Scientist: The target is ArsR, a regulatory protein from Clostridia, or possibly one domain of it: MGNDIFALQAGILKALGHPTRIRIVEQLRGGERCVCEIMADIGLEQSNTSQHLAVLKRAGVLGSRKDGMRVMYWVRRPEVFGMMDILREMLTRQAREQLRLLGRE

The starting binder is an antibody Fv, with each chain numbered sequentially: VH: QVQLQQSGAEVKKPGESLKISCEASGYRSTKYFIGWVRQMPGKGLEWMGIIYLGTGLIRYSPPFQGQVTITADRSITTAYLEWSSLKASDTAMYYCARELDYYRGSAMDPWGQGTLVTVSS VL: DIQMTQSPDSLAVSLGERATINCESSQTLLVHSNGKNGLAWYQQKPGQPPKLLISWASTRASGVPDRFSGSGSGTSFTLTISSLQAEDVAVYYCQQGKQLPRTFGQGTRLEIK

Backbone model:
């Protein structure tokens, strides 16, 4: 049951399946950051941001550690950035095709 | 083989606006950062900020937050550094560099040739 | 933010002798995803942009002579030039790449004694 690859894949995809959580992951592309910096960049309250971070951490997408009084987050699975890049490329091609078809009209 | 080409030297007066450019060539991907570094005459290197060409994500070093604007035109893989109102203290050499990300290299390579900005009355 | 401190601010070394430049960070530079240290070394000669010498604390960049080596971990790092050449006269910088904002050391001027 824990070895069902489809369930494992779905767990990761469910964790990433929120615009805010995608933005959090993208904020960490440049390296680890504290929750305070993530909150400021995304414009969310601490409790809301903490809920999203918990989802990402529970899914194994993020790691965290204490650094003095700050909690630092990083992406444990950098392959997630590749997934985001592929999705962005796919959506860009889709948008270009829609524009091409409309221009023919 | 990535190359970064910066716009030419600028001589400006205080209060004028300025936008300098950093064009990446020889590499079609947008999956990297372009960083900006200031070097005042006779001084060391100061990291100003970066932009991720893939998403437009920007991060400034605190002393530069609100002092300059980093932008990019991702269609031509060009990053920009912009001042709305130059000061004499902005006189410096400005470099761009590709930043290898935290997970893949954590370094700046290659560097542009630099853009000398001189601001004097 | 992570502060980077180099020592010494300047040094003079005879040709063929060993030069050692130290860099200390205010926090560990260990990158948890790969177990490497996010530290780079750069060389800057007058009138030129900086040139990458070392990444990941100890990995030489392409085309960098074998006499350049980096070592250290955690918060303490060293750049070593095993046999100083005339062309090695430059200012050397360390830089942390673990966090944003990135930060440079203040630089170390290396001269021929």
């Amino acid at each position: 049951m824990g070895n069902d690859i489809f369930a494992l894949q779905a767990g990761i995809l469910k964790a990433l399946g929120h615009p805010t959580r995608i933005r959090i992951v993208e904020q960490l592309r440049g390296g680890e950051r504290c929750v305070c910096e993530i909150m400021a960049d995304i414009g969310l309250e601490q409790s809301n941001t903490s809920q999203h971070l918990a989802v990402l951490k529970r899914a194994g997408v993020l790691g965290s550690r204490k650094d003095g009084m700050r909690v630092m987050y990083w992406v444990r699975r950098p392959e997630v950035f590749g997934m985001m890049d592929i999705l962005r490329e796919m959506l860009t091609r889709q948008a270009r095709e829609q524009l091409r078809l409309l221009g023919r009209e | 083989q990535v190359q970064l080409q910066q716009s030419g030297a600028e001589v400006k007066k205080p209060g004028e606006s300025l936008k300098i450019s950093c064009e990446a060539s020889g590499y079609r991907s947008t999956k990297y950062f372009i960083g900006w570094v200031r070097q005042m005459p006779g001084k060391g290197l100061e990291w100003m900020g970066i932009i991720y060409l893939g998403t437009g994500l920007i991060r400034y070093s605190p002393p530069f937050q609100g002092q300059v604007t980093i932008t990019a035109d991702r269609s031509i893989t060009t990053a920009y550094l912009e001042w709305s109102s130059l000061k004499a203290s902005d006189t410096a050499m400005y470099y761009c560099a590709r930043e290898l990300d935290y997970y893949r290299g954590s370094a700046m390579d290659p560097w542009g040739q630099g853009t000398l900005v001189t601001v004097s009355s | 933010d992570i502060q980077m401190t180099q020592s010494p601010d300047s040094l003079a070394v005879s040709l063929g002798e060993r030069a050692t430049i130290n860099c200390e960070s205010s926090q560990t530079l260990l990158v948890h995803s790969n177990g490497k240290n996010g530290l780079a070394w750069y060389q800057q000669k007058p009138g030129q942009p900086p040139k990458l010498l070392i990444s990941w604390a100890s990995t030489r960049a392409s085309g960098v002579p074998d006499r350049f080596s980096g070592s250290g971990s955690g918060t303490s790092f060293t750049l070593t030039i095993s046999s100083l050449q005339a062309e090695d006269v430059a200012v050397y910088y360390c830089q942390q790449g673990k966090q944003l904002p990135r930060t440079f050391g203040q630089g170390t001027r290396l001269e021929i004694k």

How does it sit?

Colleague: All the structures and binding outcomes here come from computation, with nothing measured. The antibody gathers around target Arg29 and the loop that follows it, Gly30 to Glu32. Heavy CDR-H1 and CDR-H2 reach the target helix carrying Asp85 and Arg88, while light CDR-L1 meets target Trp74 on a strand.

Scientist: The first trial changes heavy Phe33 to Trp and heavy Asp101 to Ser. What do those residues touch?

Colleague: Phe33, in CDR-H1, rests against target Arg29 and Gly30, and Asp101, in CDR-H3, grazes that arginine. The pair is predicted to bind far worse, with no reliable placement on the target. The larger ring may crowd the loop, but either mutation could be responsible.

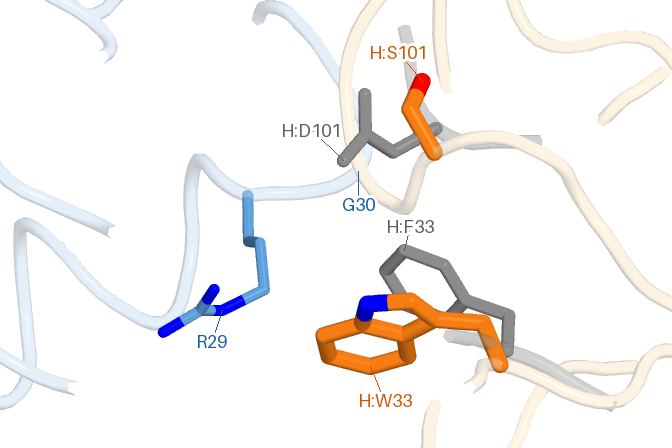
Heavy Phe33 to Trp and Asp101 to Ser, superimposed near target Arg29 and Gly30, with old side chains gray, new ones orange and target residues blue. Here and below, any dashes link polar atoms that lie close in one sampled model; some don't hold up in repeat predictions, and the text doesn't count them.

Scientist: What about heavy Tyr102 to Phe alone?

Colleague: This CDR-H3 tyrosine lies over target Gly30 and Gly31. The mutation is computed to be strongly unfavorable, and the binding geometry becomes uncertain. Only a hydroxyl is lost, so polarity may matter here, though the contacts don't explain why.

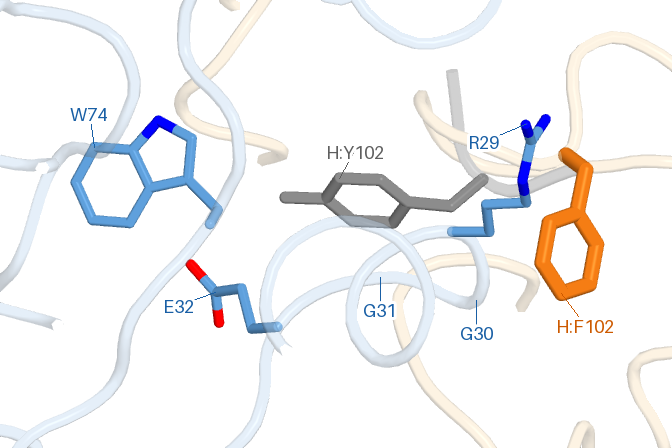
Heavy Tyr102 to Phe beside target Arg29 through Glu32 and Trp74.

Scientist: And heavy Tyr52 to Arg with light Arg102 to Ser?

Colleague: Tyr52, in CDR-H2, leans on target Arg29 and hydrogen-bonds to it. Light Arg102, in CDR-L3, bonds to the backbone of target Gly30. This variant is predicted to bind much worse and has no dependable pose. Placing an arginine beside target Arg29 could cause repulsion, although the serine may contribute too.

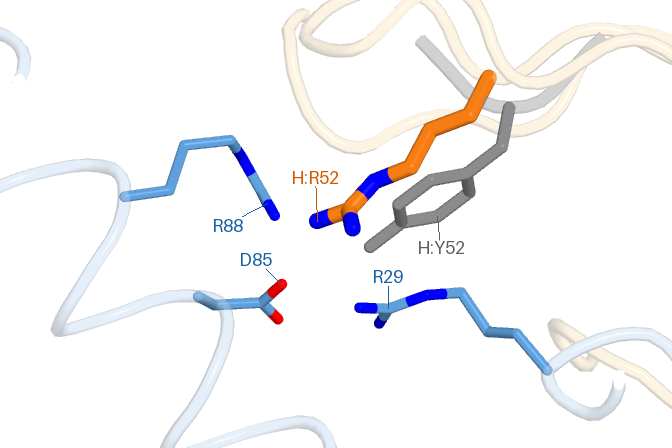
Heavy Tyr52 to Arg, superimposed near target Arg29, Asp85 and Arg88.

Scientist: How does heavy Lys31 to Phe fare?

Colleague: The CDR-H1 lysine sits against target Asp85. Replacing it is computed to be very unfavorable, leaving the complex poorly defined. An oily ring probably makes a poor neighbor for a carboxylate that had a positive charge nearby.

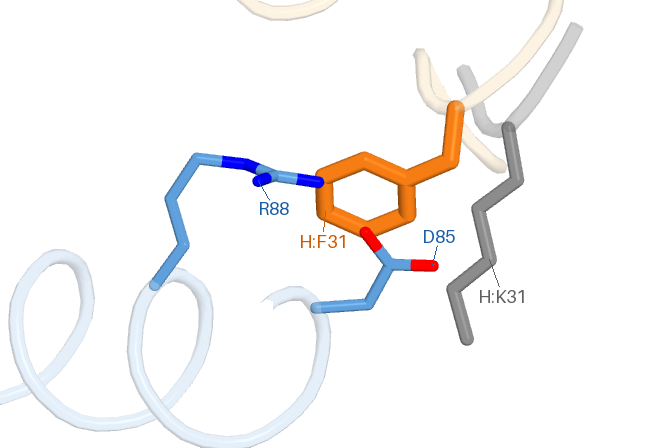
Heavy Lys31 to Phe, superimposed near target Asp85 and Arg88.

Scientist: Suppose the only mutation is light Arg102 to Asn.

Colleague: That is the arginine bonded to the backbone of target Gly30. The design is predicted to bind worse. Its placement is too uncertain to show new contacts, so whether losing that bond is the cause stays open.

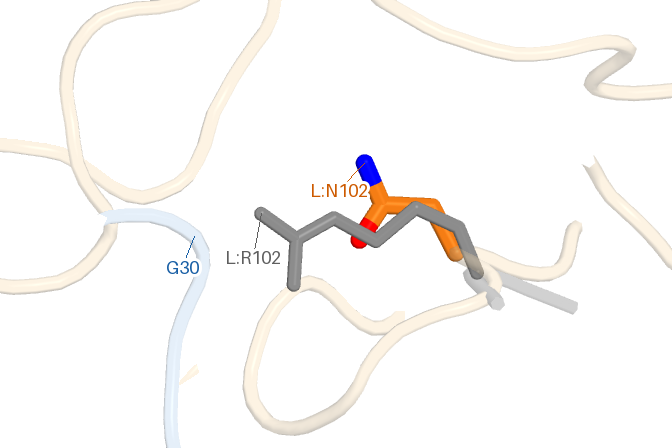
Light Arg102 to Asn near target Gly30.

Scientist: What happens with heavy Arg59 to Lys and heavy Tyr102 to Gly?

Colleague: Arg59, in CDR-H2, forms salt bridges with target Glu37 and Asp41, despite lying against the like-charged target Arg33. Tyr102 covers the target's loop glycines. Together the mutations are computed to be unfavorable, and no trustworthy pose emerges. Lysine offers fewer hydrogen bonds than arginine, and glycine removes the ring, so either might cost contact.

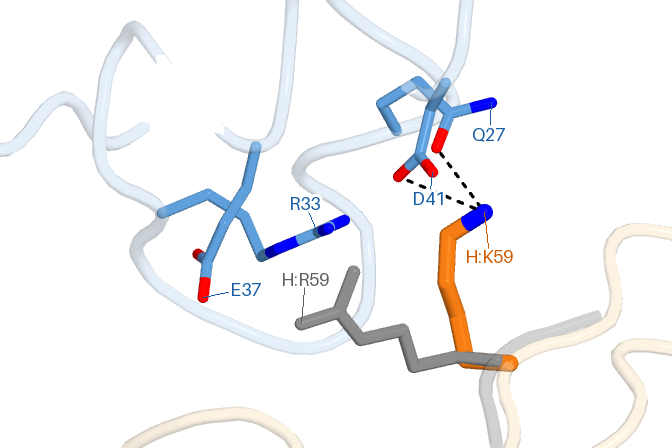
Heavy Arg59 to Lys among target Gln27, Arg33, Glu37 and Asp41.

Scientist: In CDR-L3, what about light Gln99 to Asp with light Leu100 to Phe?

Colleague: Gln99 hydrogen-bonds to target Glu32, and Leu100 nestles against target Gly30. The result is predicted to bind worse, without a clear docking arrangement. Aspartate may repel the glutamate, or phenylalanine may be too bulky.

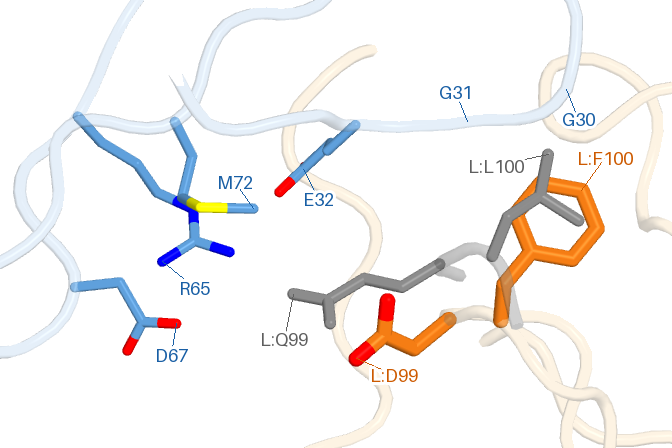
Light Gln99 to Asp and Leu100 to Phe near target Gly30 through Glu32, Arg65, Asp67 and Met72.

Scientist: And heavy Gly54 to Lys?

Colleague: This CDR-H2 glycine hydrogen-bonds through its backbone to target Arg88. Lysine is computed to be highly unfavorable, and the antibody's position is unresolved. There may be little room for a side chain so close to the helix.

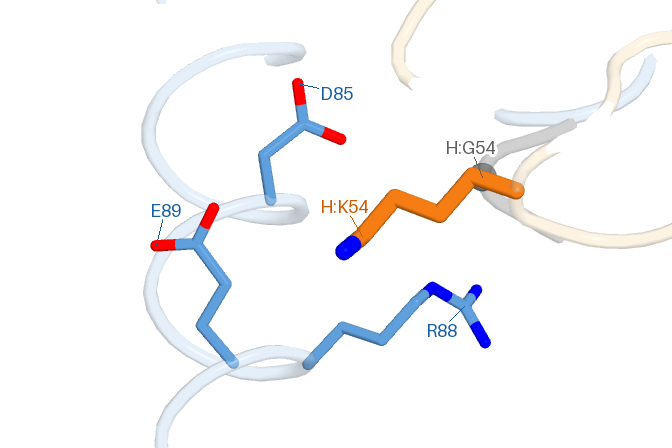
Heavy Gly54 to Lys beside target Asp85, Arg88 and Glu89.

Scientist: How about heavy Lys31 to Arg together with heavy Tyr102 to His?

Colleague: The lysine meets target Asp85, and the tyrosine target Gly30 and Gly31. This combination is predicted to bind better and becomes the best design so far. Arg31 stays against Asp85 and adds a salt bridge to target Glu89. His102 only brushes target Arg29, and heavy Leu57 loosens from target Gln27. The added bridge is a plausible reason, but neither mutation is isolated.

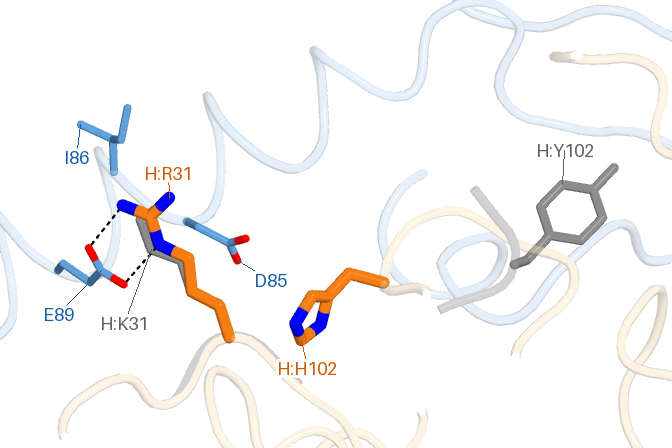
Heavy Lys31 to Arg and Tyr102 to His, superimposed, with target Asp85, Ile86 and Glu89.

Scientist: On that design, what do heavy Tyr52 to Asp and heavy Arg104 to His do?

Colleague: Tyr52 now hydrogen-bonds to both target Arg29 and Asp85, while Arg104, in CDR-H3, has no lasting contact. The pair is computed to be strongly unfavorable, with no settled pose. Aspartate could lose the ring's support of Arg29 and repel Asp85, though the histidine cannot be cleared.

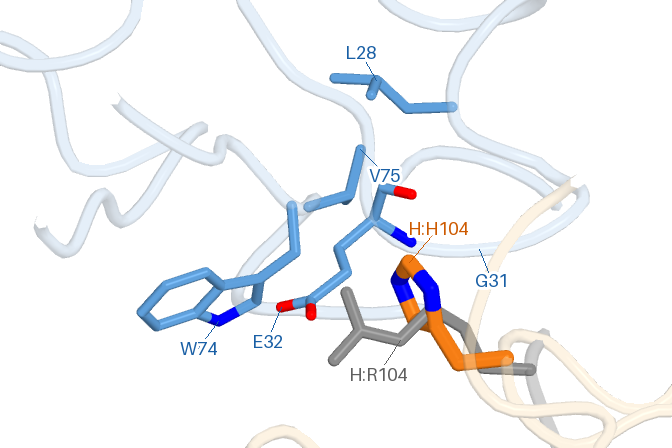
Heavy Arg104 to His near target Leu28, Gly31, Glu32, Trp74 and Val75.

Scientist: What if heavy Tyr52 to Arg comes with light Leu100 to Pro?

Colleague: The tyrosine links target Arg29 and Asp85, and the leucine touches target Gly30. This design is predicted to bind far worse and cannot be placed reliably. Proline may distort CDR-L3. Still, every variant lacking Tyr52 fares badly, which suggests a neutral, hydrogen-bonding ring suits a spot between opposite charges.

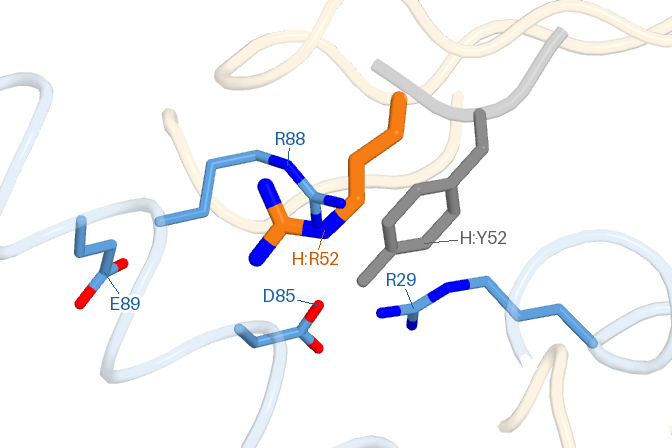
Heavy Tyr52 to Arg among target Arg29, Asp85, Arg88 and Glu89.

Scientist: Next is heavy Asp101 to Ser with light Gln99 to Met.

Colleague: Asp101 has no stable contact at this point, and Gln99 hydrogen-bonds to target Glu32. The mutations are computed to be favorable, and both join the best design so far. Ser101 grazes target Arg29, while Met99 lightly touches target Glu32 and Met72. Such faint contacts don't explain the gain. It does hint that Trp33, rather than this serine, was the trouble in the first trial.

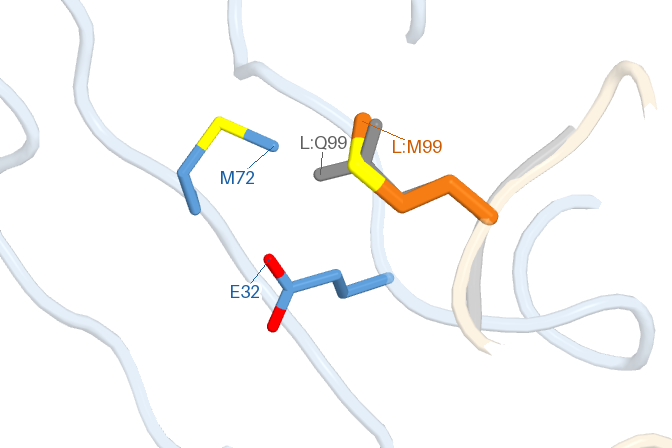
Light Gln99 to Met beside target Glu32 and Met72.

Scientist: What about heavy Arg31 to Ser and heavy His102 to Tyr?

Colleague: Arg31 engages target Asp85 and Glu89, and His102 now lies over target Gly30 and Gly31. The variant is predicted to bind much worse, its pose in doubt. Short, neutral serine cannot make the salt bridge, a likely cost, but the return to tyrosine may also count.

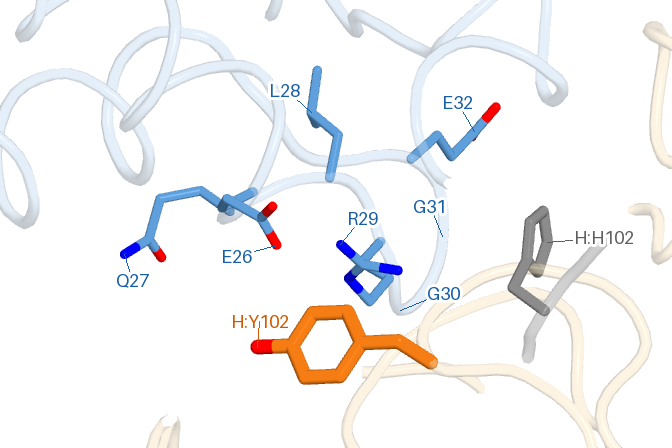
Heavy His102 to Tyr, superimposed along target Glu26 through Glu32.

Scientist: And heavy Leu57 to Tyr with heavy Arg59 to Gln?

Colleague: Leu57, in CDR-H2, skims target Glu26 and Gln27. Arg59 hydrogen-bonds to Gln27 and forms a salt bridge with target Asp41. The pairing is computed to be unfavorable. Tyr57 settles against Glu26 and Gln27, bonding to the latter's backbone, and heavy Thr55 gains a bond to Glu26. But Gln59 offers Asp41 only a neutral hydrogen bond, and light Lys98 eases away from target Glu32. Losing the charge pair may outweigh the additions.

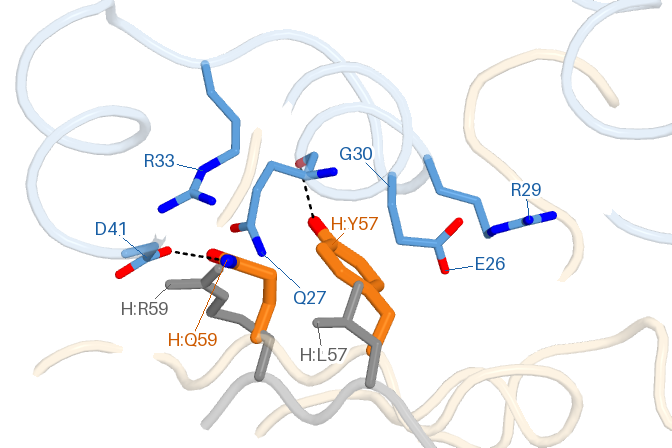
Heavy Leu57 to Tyr and Arg59 to Gln near target Glu26, Gln27, Arg29, Gly30, Arg33 and Asp41.

Scientist: How does heavy Thr55 to Ser do?

Colleague: This CDR-H2 threonine rests on target Arg88. With serine, the antibody is predicted to bind better, and it becomes the best design so far. Ser55 lies against target Glu26 and hydrogen-bonds to it, while light Met99 closes in on target Glu32. Dropping the methyl group probably helps the hydroxyl approach the carboxylate.

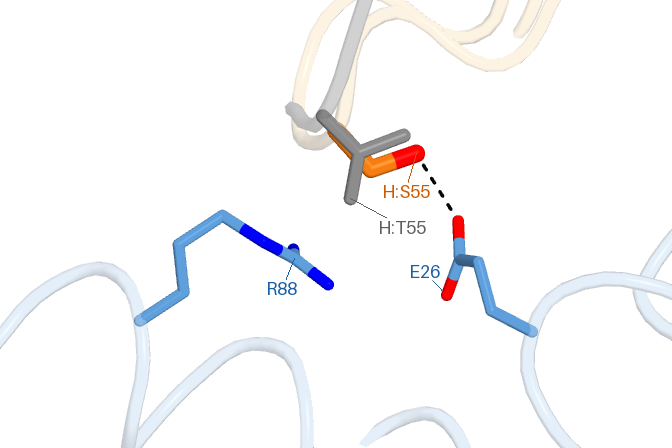
Heavy Thr55 to Ser with target Glu26 and Arg88.

Scientist: Next door, what about heavy Gly54 to Asp?

Colleague: The glycine now makes only glancing contact with target Arg88. Aspartate is computed to be very unfavorable. It forms a salt bridge with Arg88, but sits near the like-charged target Asp85, and heavy Ser55 loses its hold on target Glu26. Since lysine also fares badly, the position probably needs glycine's small size or flexibility.

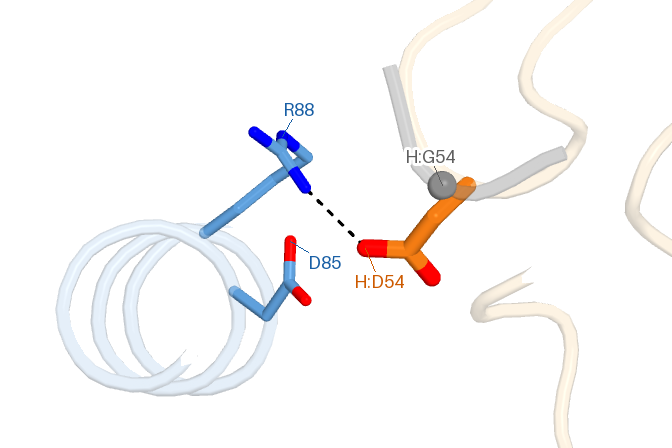
Heavy Gly54 to Asp beside target Asp85 and Arg88.

Scientist: And light Arg102 to Asp?

Colleague: The arginine still bonds to the backbone of target Gly30. The variant is predicted to bind about equally well, so the arginine stays. Asp102 makes no persistent contact, but heavy Arg59 gains a bond to the backbone of target Gln27, and heavy Tyr103 meets target Arg29. These may compensate. Asparagine fared worse in the starting design, so tolerance here may depend on the rest of the interface.

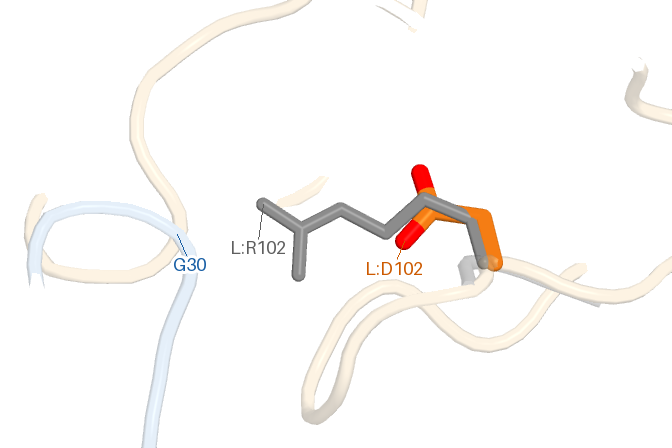
Light Arg102 to Asp near target Gly30.

Scientist: What do heavy Tyr32 to Phe and heavy Tyr103 to Gly do?

Colleague: Tyr32, in CDR-H1, has no regular target contact, while Tyr103, in CDR-H3, rests against target Pro78 and Phe81. The pair is computed to be roughly neutral and is not kept. Phe32 also stays clear of the target. Gly103 forms a backbone-to-backbone hydrogen bond with target Arg29, which may offset the missing ring.

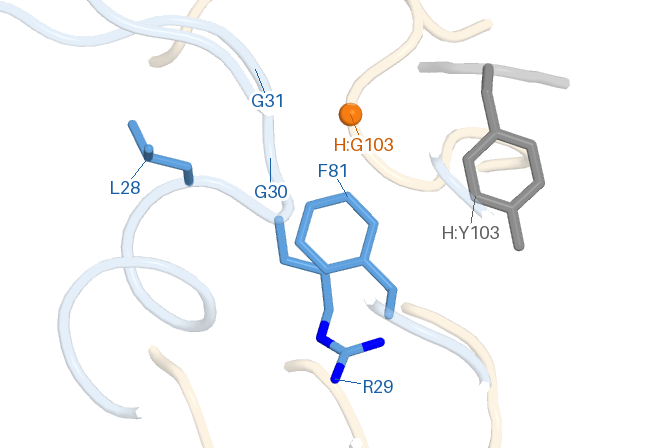
Heavy Tyr103 to Gly, superimposed near target Leu28 through Gly31 and Phe81.

Scientist: Which design comes out best overall?

Colleague: The one carrying heavy Arg31, Ser55, Ser101 and His102, plus light Met99. It is predicted to bind far better than the start, although its modelled interface is only moderately certain.

Its sequences are: VH: QVQLQQSGAEVKKPGESLKISCEASGYRSTRYFIGWVRQMPGKGLEWMGIIYLGSGLIRYSPPFQGQVTITADRSITTAYLEWSSLKASDTAMYYCARELSHYRGSAMDPWGQGTLVTVSS VL: DIQMTQSPDSLAVSLGERATINCESSQTLLVHSNGKNGLAWYQQKPGQPPKLLISWASTRASGVPDRFSGSGSGTSFTLTISSLQAEDVAVYYCQQGKMLPRTFGQGTRLEIK

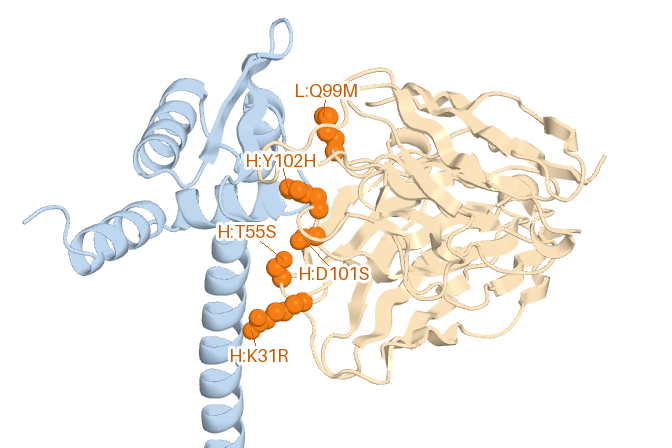
The whole final complex, with the target pale blue, the binder pale orange and side chains that differ from the start as orange spheres.

Scientist: So what does this target want from a binder?

Colleague: The predictions favor aromatic heavy Phe33 and Tyr52 against target Arg29, with the tyrosine also bonding to target Asp85. Around them, positive side chains meet the target's acids: heavy Arg31 with Glu89, heavy Arg59 with Asp41, and light Lys98 with Glu32, though that lysine is never varied. They also favor glycine at heavy 54 and a small hydroxyl at heavy 55 for target Glu26. Heavy His102 and light Leu100 cover the target's loop glycines, while heavy Tyr103 and light Arg102 appear more replaceable.

They disfavor phenylalanine at heavy 31 or 102 and either charge at heavy 54. Replacing heavy Tyr52 or Arg59 also looks costly, though that evidence comes only from paired mutations. A new salt bridge or hydrogen bond is no guarantee of better predicted binding when it disturbs the contacts around it.